Scientist: The target is an ester cyclase from Chloroflexota, possibly a single domain of it. The binder is a 64-residue minibinder.

The target sequence: MSTEDNKATVRRWIEEGGNQGNVAVFDELSAPNWVYHDPNFPDAHTLADYKRSITEARSAFPDFHTTIEDVIAEGDKVVMRSTWRGTNTGDFVTPMPLPATGKQVTVMTITIVRFAGGKAVEVWSVGDSLGLFQQLGLIPAPGQAS

The starting binder: SPSEQEEAEDEILERVIRRARERIEEYERNGGDGKNAGQMAFIRAFLRAVEQYLAERRAARAAQ

Backbone model:
Amino acid sequence: MSTEDNKATVRRWIEEGGNQGNVAVFDELSAPNWVYHDPNFPDAHTLADYKRSITEARSAFPDFHTTIEDVIAEGDKVVMRSTWRGTNTGDFVTPMPLPATGKQVTVMTITIVRFAGGKAVEVWSVGDSLGLFQQLGLIPAPGQAS
Amino acid sequence: SPSEQEEAEDEILERVIRRARERIEEYERNGGDGKNAGQMAFIRAFLRAVEQYLAERRAARAAQ
């Protein structure tokens, strides 16, 4: 599969799976041995764990939307810088139960996807969790503690 | 009003603290096995941070 095919897969992952909530598309786009690494979700590694996390995020942020800001592909990898936004009108479930705050958030994420045979097989991801909780009003924002 | 907004924000923080404690208690009641150990470590650290933030907010108001 070409690097352009791999980029197209990442765009479908974000648009159909993330933005439209069609988590079944992740089965189509992923190899059976797919594995996930995100330090903010240290117990989540399987595609089933990932699908649940997307469903829960969309429940906490019903207007959840991810914009791809940059996509770079080389060899068997795609690197994506993305920004997701939402309004916290639903309770959080994962990583912990949090009551809805009503706050709007904007969060940057960096993701690396490794491909084999045209399928996603391994994903590393990290988002700005500190910024998320600051924007939710649950911890002090920069300059707020002075 | 600003004091009503501050009280509403504190109430959210108190609910977050209560929900975090309930989750930790549930985990411990169920044996505290390692299946969700990473999630529990995160929740305990987050609880400490929110408790400290609420205490700091209250202390700042009491000093005025």

Where does it sit?

Colleague: Mostly on target loops: a polar stretch around Asp43, a greasy one from Pro95 to Pro99, and another around Leu138, along with the helical Phe133. The binder presents two helices, and its Arg19 forms a salt bridge with target Asp91. All structures and outcomes here are computational estimates, not measurements.

Scientist: How would F46L change the binder's engagement with the target?

Colleague: It's predicted to strengthen engagement. In the binder's second helix, Phe46 packs against target Met96, Leu98, Phe133 and Leu138. Leucine keeps only Met96 and Phe133, so the contacts don't explain the gain; perhaps a smaller hydrophobic group fits more comfortably. This variant becomes the parent sequence.

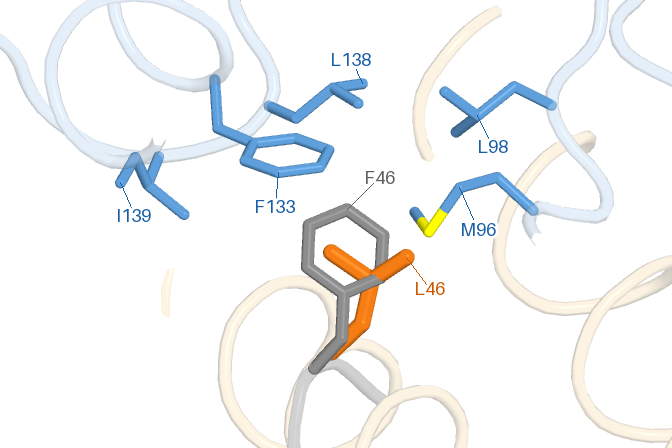
F46L near target Met96, Leu98, Phe133 and Leu138, with the old side chain gray, the new one orange and target residues blue. Dashes in these pictures mark polar contacts in a single prediction; the text follows the consensus of the predictions, so the two can differ.

Scientist: Rate R19M with G38F as positive, negative or null for affinity.

Colleague: Strongly negative, by prediction, with no reliable pose, so the parent sequence stays. Methionine cannot replace Arg19's salt bridge to target Asp91. Binder Gly38 hydrogen-bonds through its backbone to target Asp43, where a ring might crowd the approach. Either could be responsible.

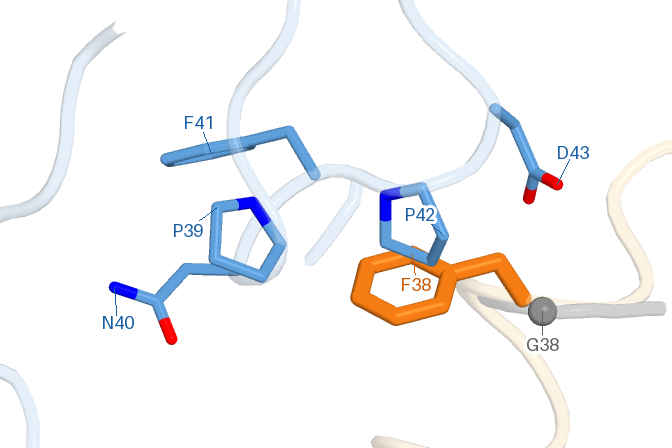
G38F laid onto the parent's pose, near target Asn40, Pro42 and Asp43.

Scientist: Would V16E hurt how this binder sticks to the target?

Colleague: Yes, it's predicted to hurt badly. Val16, in the binder's first helix, rests on target Leu98 and Pro99. The variant can't be placed confidently, probably because a charged carboxylate is costly to bury against those nonpolar residues.

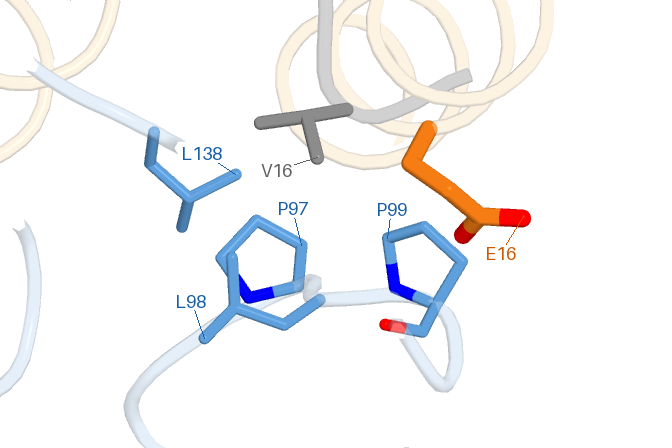
V16E laid onto the parent's pose, near target Leu98 and Pro99.

Scientist: Claim: the I12S, R19I, Y53M variant is a better binder than the parent sequence. Agree or disagree?

Colleague: Disagree; it's predicted to bind far worse, without a trustworthy pose. It shrinks Ile12, which touches target Thr101, removes Arg19's charge, and takes away the Tyr53 ring lying on target Leu138, Ile139 and Pro140. Their effects can't be separated.

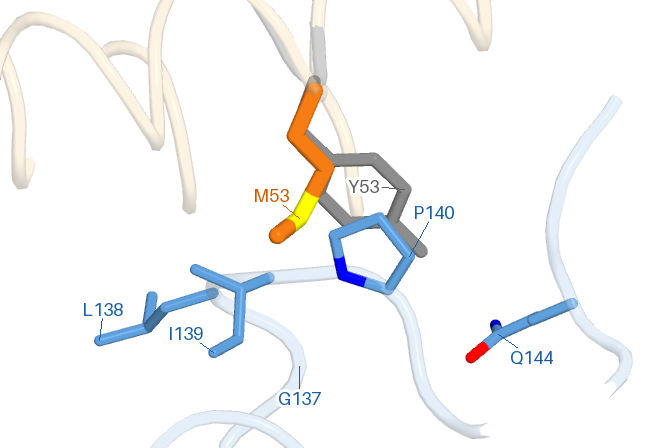
Y53M laid onto the parent's pose, near target Leu138, Ile139 and Pro140.

Scientist: Is L13Q with N36Q and E56A something I'd regret ordering, binding-wise?

Colleague: Probably; modelled binding gets much worse, and the pose is uncertain. Binder Asn36 only grazes target Asp43, and Glu56 has no lasting contact. That leaves L13Q as my main suspect, since it puts a polar amide where leucine meets target Leu138.

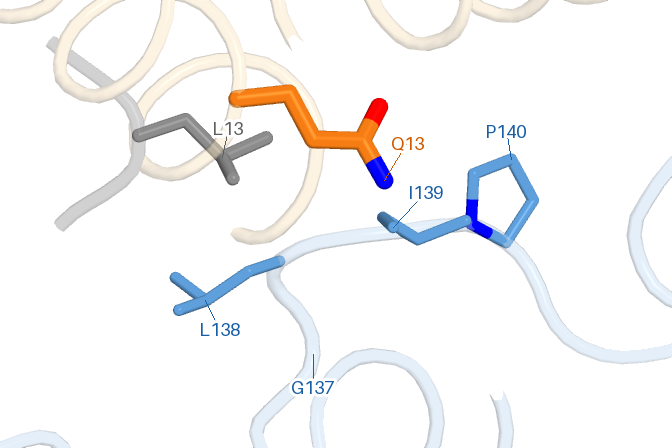
L13Q near target Gly137, Leu138 and Ile139.

Scientist: Do R19V, R23H and A49T disrupt the binder's association with the target?

Colleague: Yes, predicted association is weaker, with no dependable pose. Both binder arginines lie against target Pro97, and Ala49 brushes Ile139. Shorter replacements may not reach the proline, and valine cannot pair with Asp91, but no mutation is isolated.

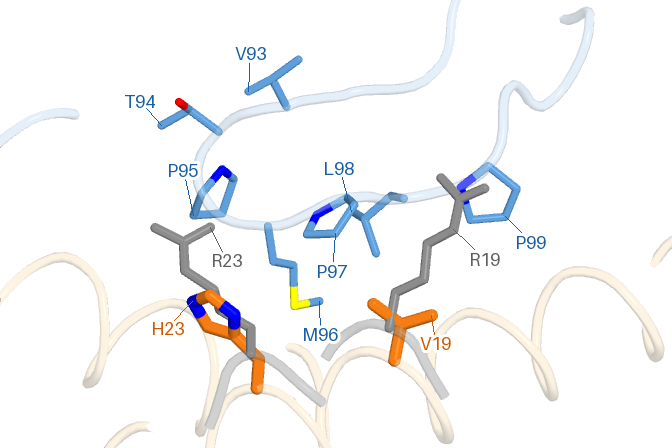
R19V and R23H near target Val93, Pro97 and Pro99.

Scientist: How would A37F with F42L change engagement?

Colleague: It's expected to weaken it sharply, and no convincing pose emerges. Binder Ala37 sits at the edge of target Asp43, while Phe42 packs on Phe133. New bulk beside the polar loop could be the trouble, or leucine could suit position 42 poorly.

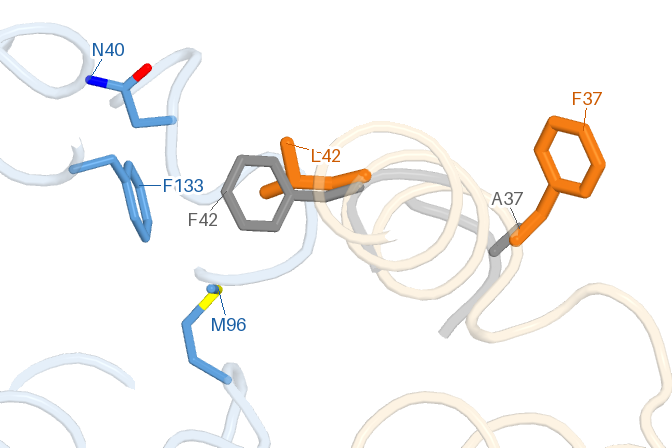
F42L and A37F laid onto the parent's pose, near target Asn40, Met96 and Phe133.

Scientist: Rate R23F, N36S and F42M together for affinity.

Colleague: Null, most likely, in the prediction. Binder Phe23 adds target Met96 to its Pro97 contact, Ser36 hydrogen-bonds to Asp43, and Met42 leaves Phe133 for Asn40 and Pro42. But binder Arg19 loses its salt bridge, and Gln39 its backbone bond to Asp43. Gains and losses may cancel, and the parent sequence stays.

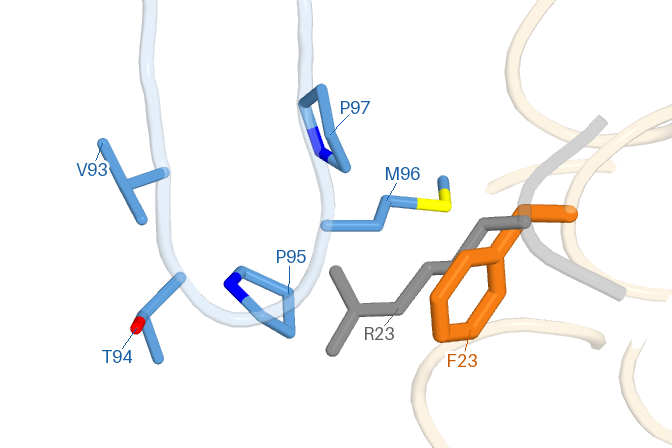
R23F near target Pro95, Met96 and Pro97.

Scientist: Would A20G hurt how it sticks?

Colleague: No, the model suggests no real effect. Binder Ala20 has no steady contact, and glycine only skims target Met96. The methyl group apparently contributes little, and the mutation isn't kept.

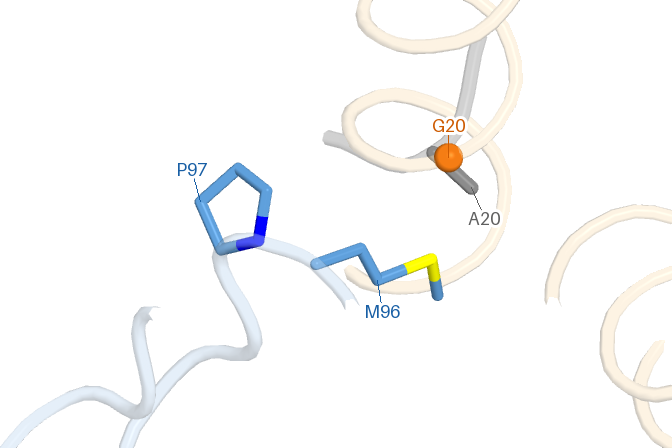
A20G near target Met96 and Pro97.

Scientist: Claim: the R19F, L46M variant is a better binder than the parent sequence.

Colleague: Disagree; computed binding is far worse, with no settled pose. Phenylalanine might cover target Pro97 and Pro99, but offers Asp91 no charge. Methionine also alters the branched shape Leu46 presents to Met96 and Phe133. Each variant replacing Arg19 has fared worse, though always with other mutations present.

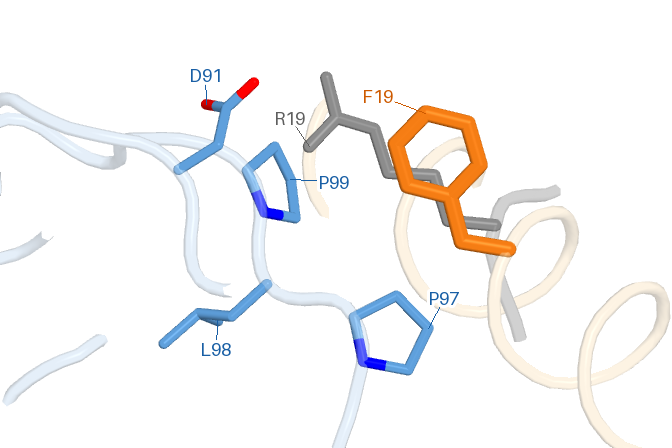
R19F near target Asp91, Pro97 and Pro99.

Scientist: Would I regret ordering V16A with N36D and Y53F?

Colleague: Probably; predicted binding falls steeply and the placement is unreliable. Alanine offers less surface to target Leu98 and Pro99, and Asp36 puts a negative charge near target Asp43. Phe53 keeps its ring but lacks the hydroxyl, a likely partner in the starting design's hydrogen bond to target Gln144. Any could contribute.

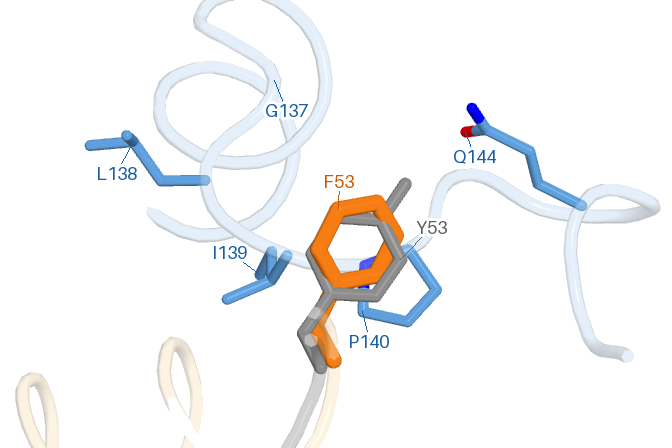
Y53F laid onto the parent's pose, near target Leu138, Pro140 and Gln144.

Scientist: Does A20K with K35R disrupt association?

Colleague: Yes, severely in the model, which gives no clear pose. K35R conserves charge in a binder loop that hardly reaches target Asp43. A20K seems the likelier cause, bringing a charge toward the greasy stretch around target Met96.

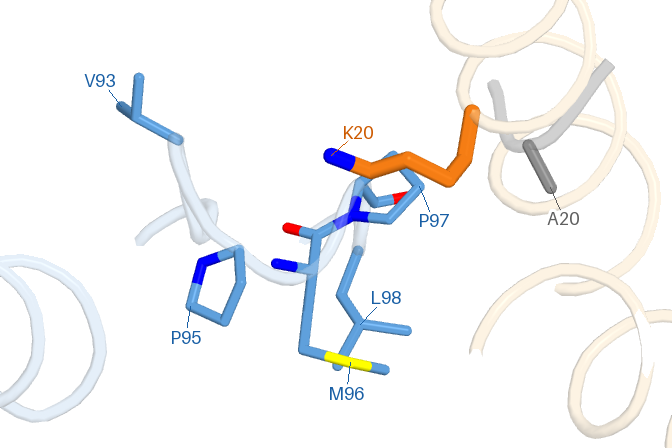
A20K laid onto the parent's pose, near target Met96, Pro97 and Leu98.

Scientist: How would R15E with F42R change engagement?

Colleague: It's predicted to strengthen it greatly. Binder position 15 touches target Pro99 with either charge. Arg42 gives up Phe133, lies against target Asn40 and Pro42, and hydrogen-bonds to the Pro39 backbone. Binder Gln39 also regains its bond to the target Pro95 backbone. A long hydrogen-bond donor plausibly suits the polar loop, though neither mutation is tested alone. Both join the parent sequence.

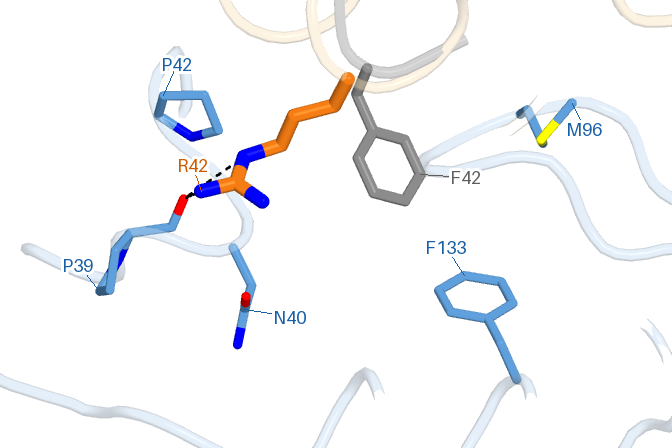
F42R near target Pro39, Asn40, Pro42 and Phe133.

Scientist: Rate Q39R for affinity.

Colleague: Negative, most likely, by prediction. Arginine keeps the backbone bond to target Asp43 and still touches Pro95, but loses glutamine's hydrogen bond to the Pro95 backbone. Binder Arg19 also slips off Pro97, and Leu46 off Met96. Glutamine's shorter reach seems better matched, and it stays.

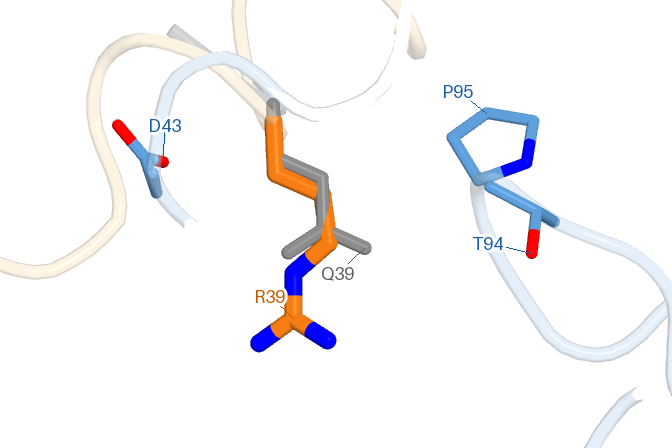
Q39R near target Asp43, Thr94 and Pro95.

Scientist: Would Q39R combined with N36H hurt?

Colleague: Yes, it's predicted to hurt too. His36 only grazes target Asp43, as asparagine does, and the hydrogen bond to Pro95 is again missing. Binder Leu46 trades Met96 for Leu98, and Ala20 picks up Met96, evidently without making up the loss.

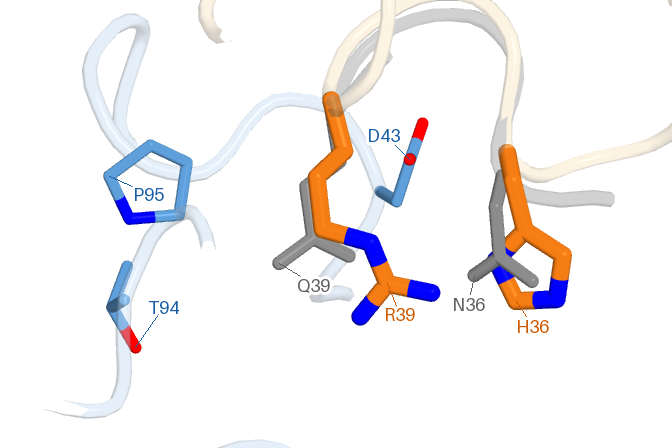
Q39R and N36H near target Asp43, Thr94 and Pro95.

Scientist: Claim: the E4P variant is a better binder than the parent sequence.

Colleague: Disagree; it's predicted to be about equal. Neither residue holds a target contact. Proline can break helices, but is probably tolerated this near the start of one. It isn't carried forward.

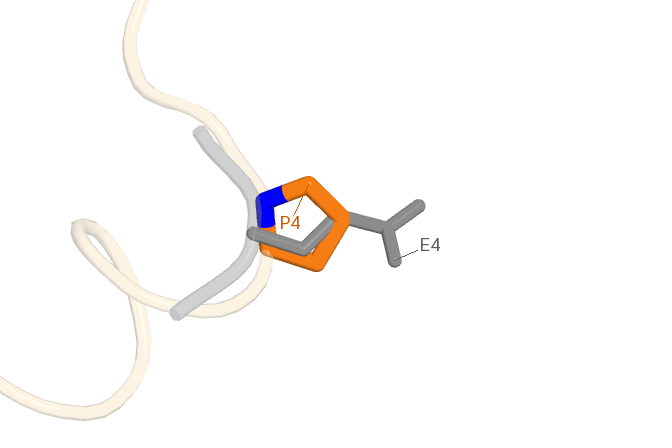
E4P, with no target residue close enough to draw.

Scientist: Is I12Q with L13F and K35L an order I'd regret?

Colleague: Probably; expected binding is much worse, with no credible pose. Binder Ile12, against target Thr101, turns polar. Leu13, against Leu138, grows bulkier, and Lys35 loses its charge near Asp43. The first helix may need its original fit, but the blame can't be divided.

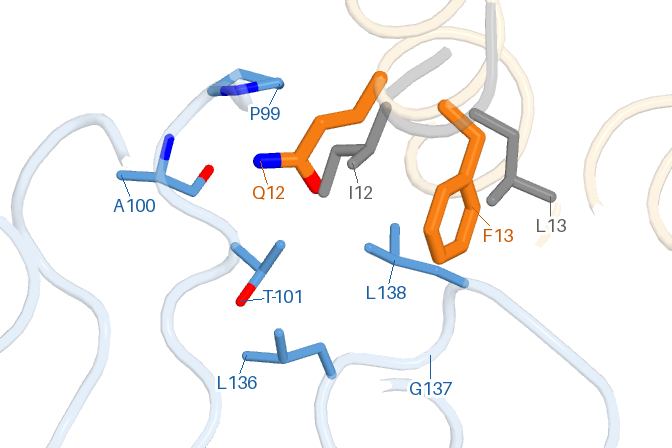
L13F and I12Q laid onto the parent's pose, near target Thr101, Gly137 and Leu138.

Scientist: Does K35R alone disrupt association?

Colleague: No, modelled association is essentially unaffected, so the parent sequence stays. Both side chains are positive and make only glancing contact with target Asp43. That supports suspecting A20K in the earlier pair, although the parent has since changed.

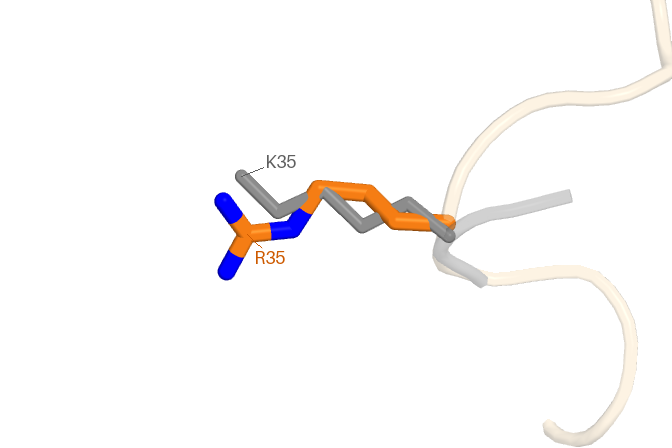
K35R, with no target residue near enough to be shown.

Scientist: How would V16A, A20M and K35R change engagement?

Colleague: They're predicted to strengthen it. Binder Ala16 keeps target Pro99 but releases Leu98, while Met20 reaches Pro97 and Leu98, and Leu46 gains Leu98 too. Arg35 stays peripheral. With K35R neutral alone, the gain probably comes from the other two, a helical turn apart: methionine may fill space that valine vacates. The earlier V16A variant has no such replacement bulk. All three are kept.

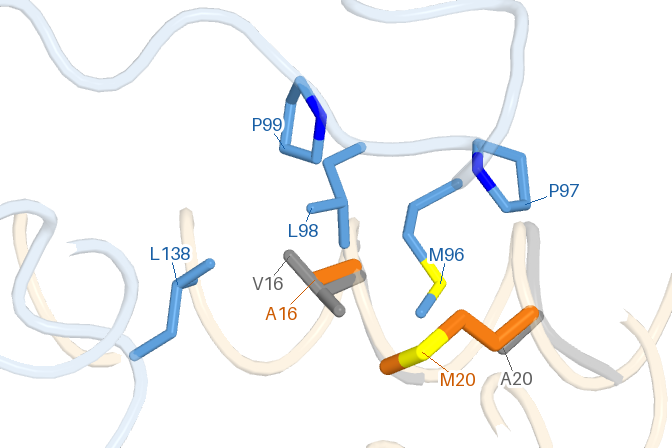
V16A and A20M near target Pro97, Leu98 and Pro99.

Scientist: Which design comes out best overall?

Colleague: That last variant, carrying R15E, V16A, A20M, K35R, F42R and F46L. It's predicted to bind far better than the start, with a confidently modelled interface.

Its sequence: SPSEQEEAEDEILEEAIRRMRERIEEYERNGGDGRNAGQMARIRALLRAVEQYLAERRAARAAQ

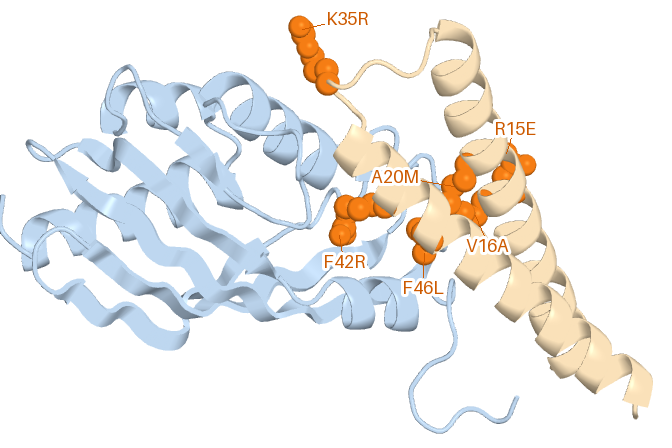
The final complex, with the target pale blue, the binder pale orange and side chains that differ from the start as orange spheres.

Scientist: So what does this target want from a binder?

Colleague: The predictions favor a fitted hydrophobic core with polar anchors around it. Against target Met96 to Pro99, they favor the binder's small Ala16 paired with the longer Met20, plus Ile43, and leucine over phenylalanine at 46, which also meets Phe133. Binder Leu13, Val50 and Tyr53 cover target Leu138, with Tyr53 extending to Ile139, Pro140 and Gln144, while Ile12 covers Thr101.

For anchors, they favor binder Arg19 pairing with target Asp91, Arg23 bonding to the Val93 backbone, and Gln39 to the Pro95 backbone. The backbones of binder Gly38 and Gln39 hold target Asp43. Arg42, which arrives alongside Glu15, hydrogen-bonds to target Asn40 in the final model. Binder positions 4 and 35 tolerate the individual changes tried.

The clearest things to avoid are glutamate at binder position 16 and arginine at 39. Less certainly, because the evidence comes from combined mutations, the predictions disfavor lysine at 20, polar residues at 12 or 13, rings at 37 or 38, and replacing Arg19 or Tyr53.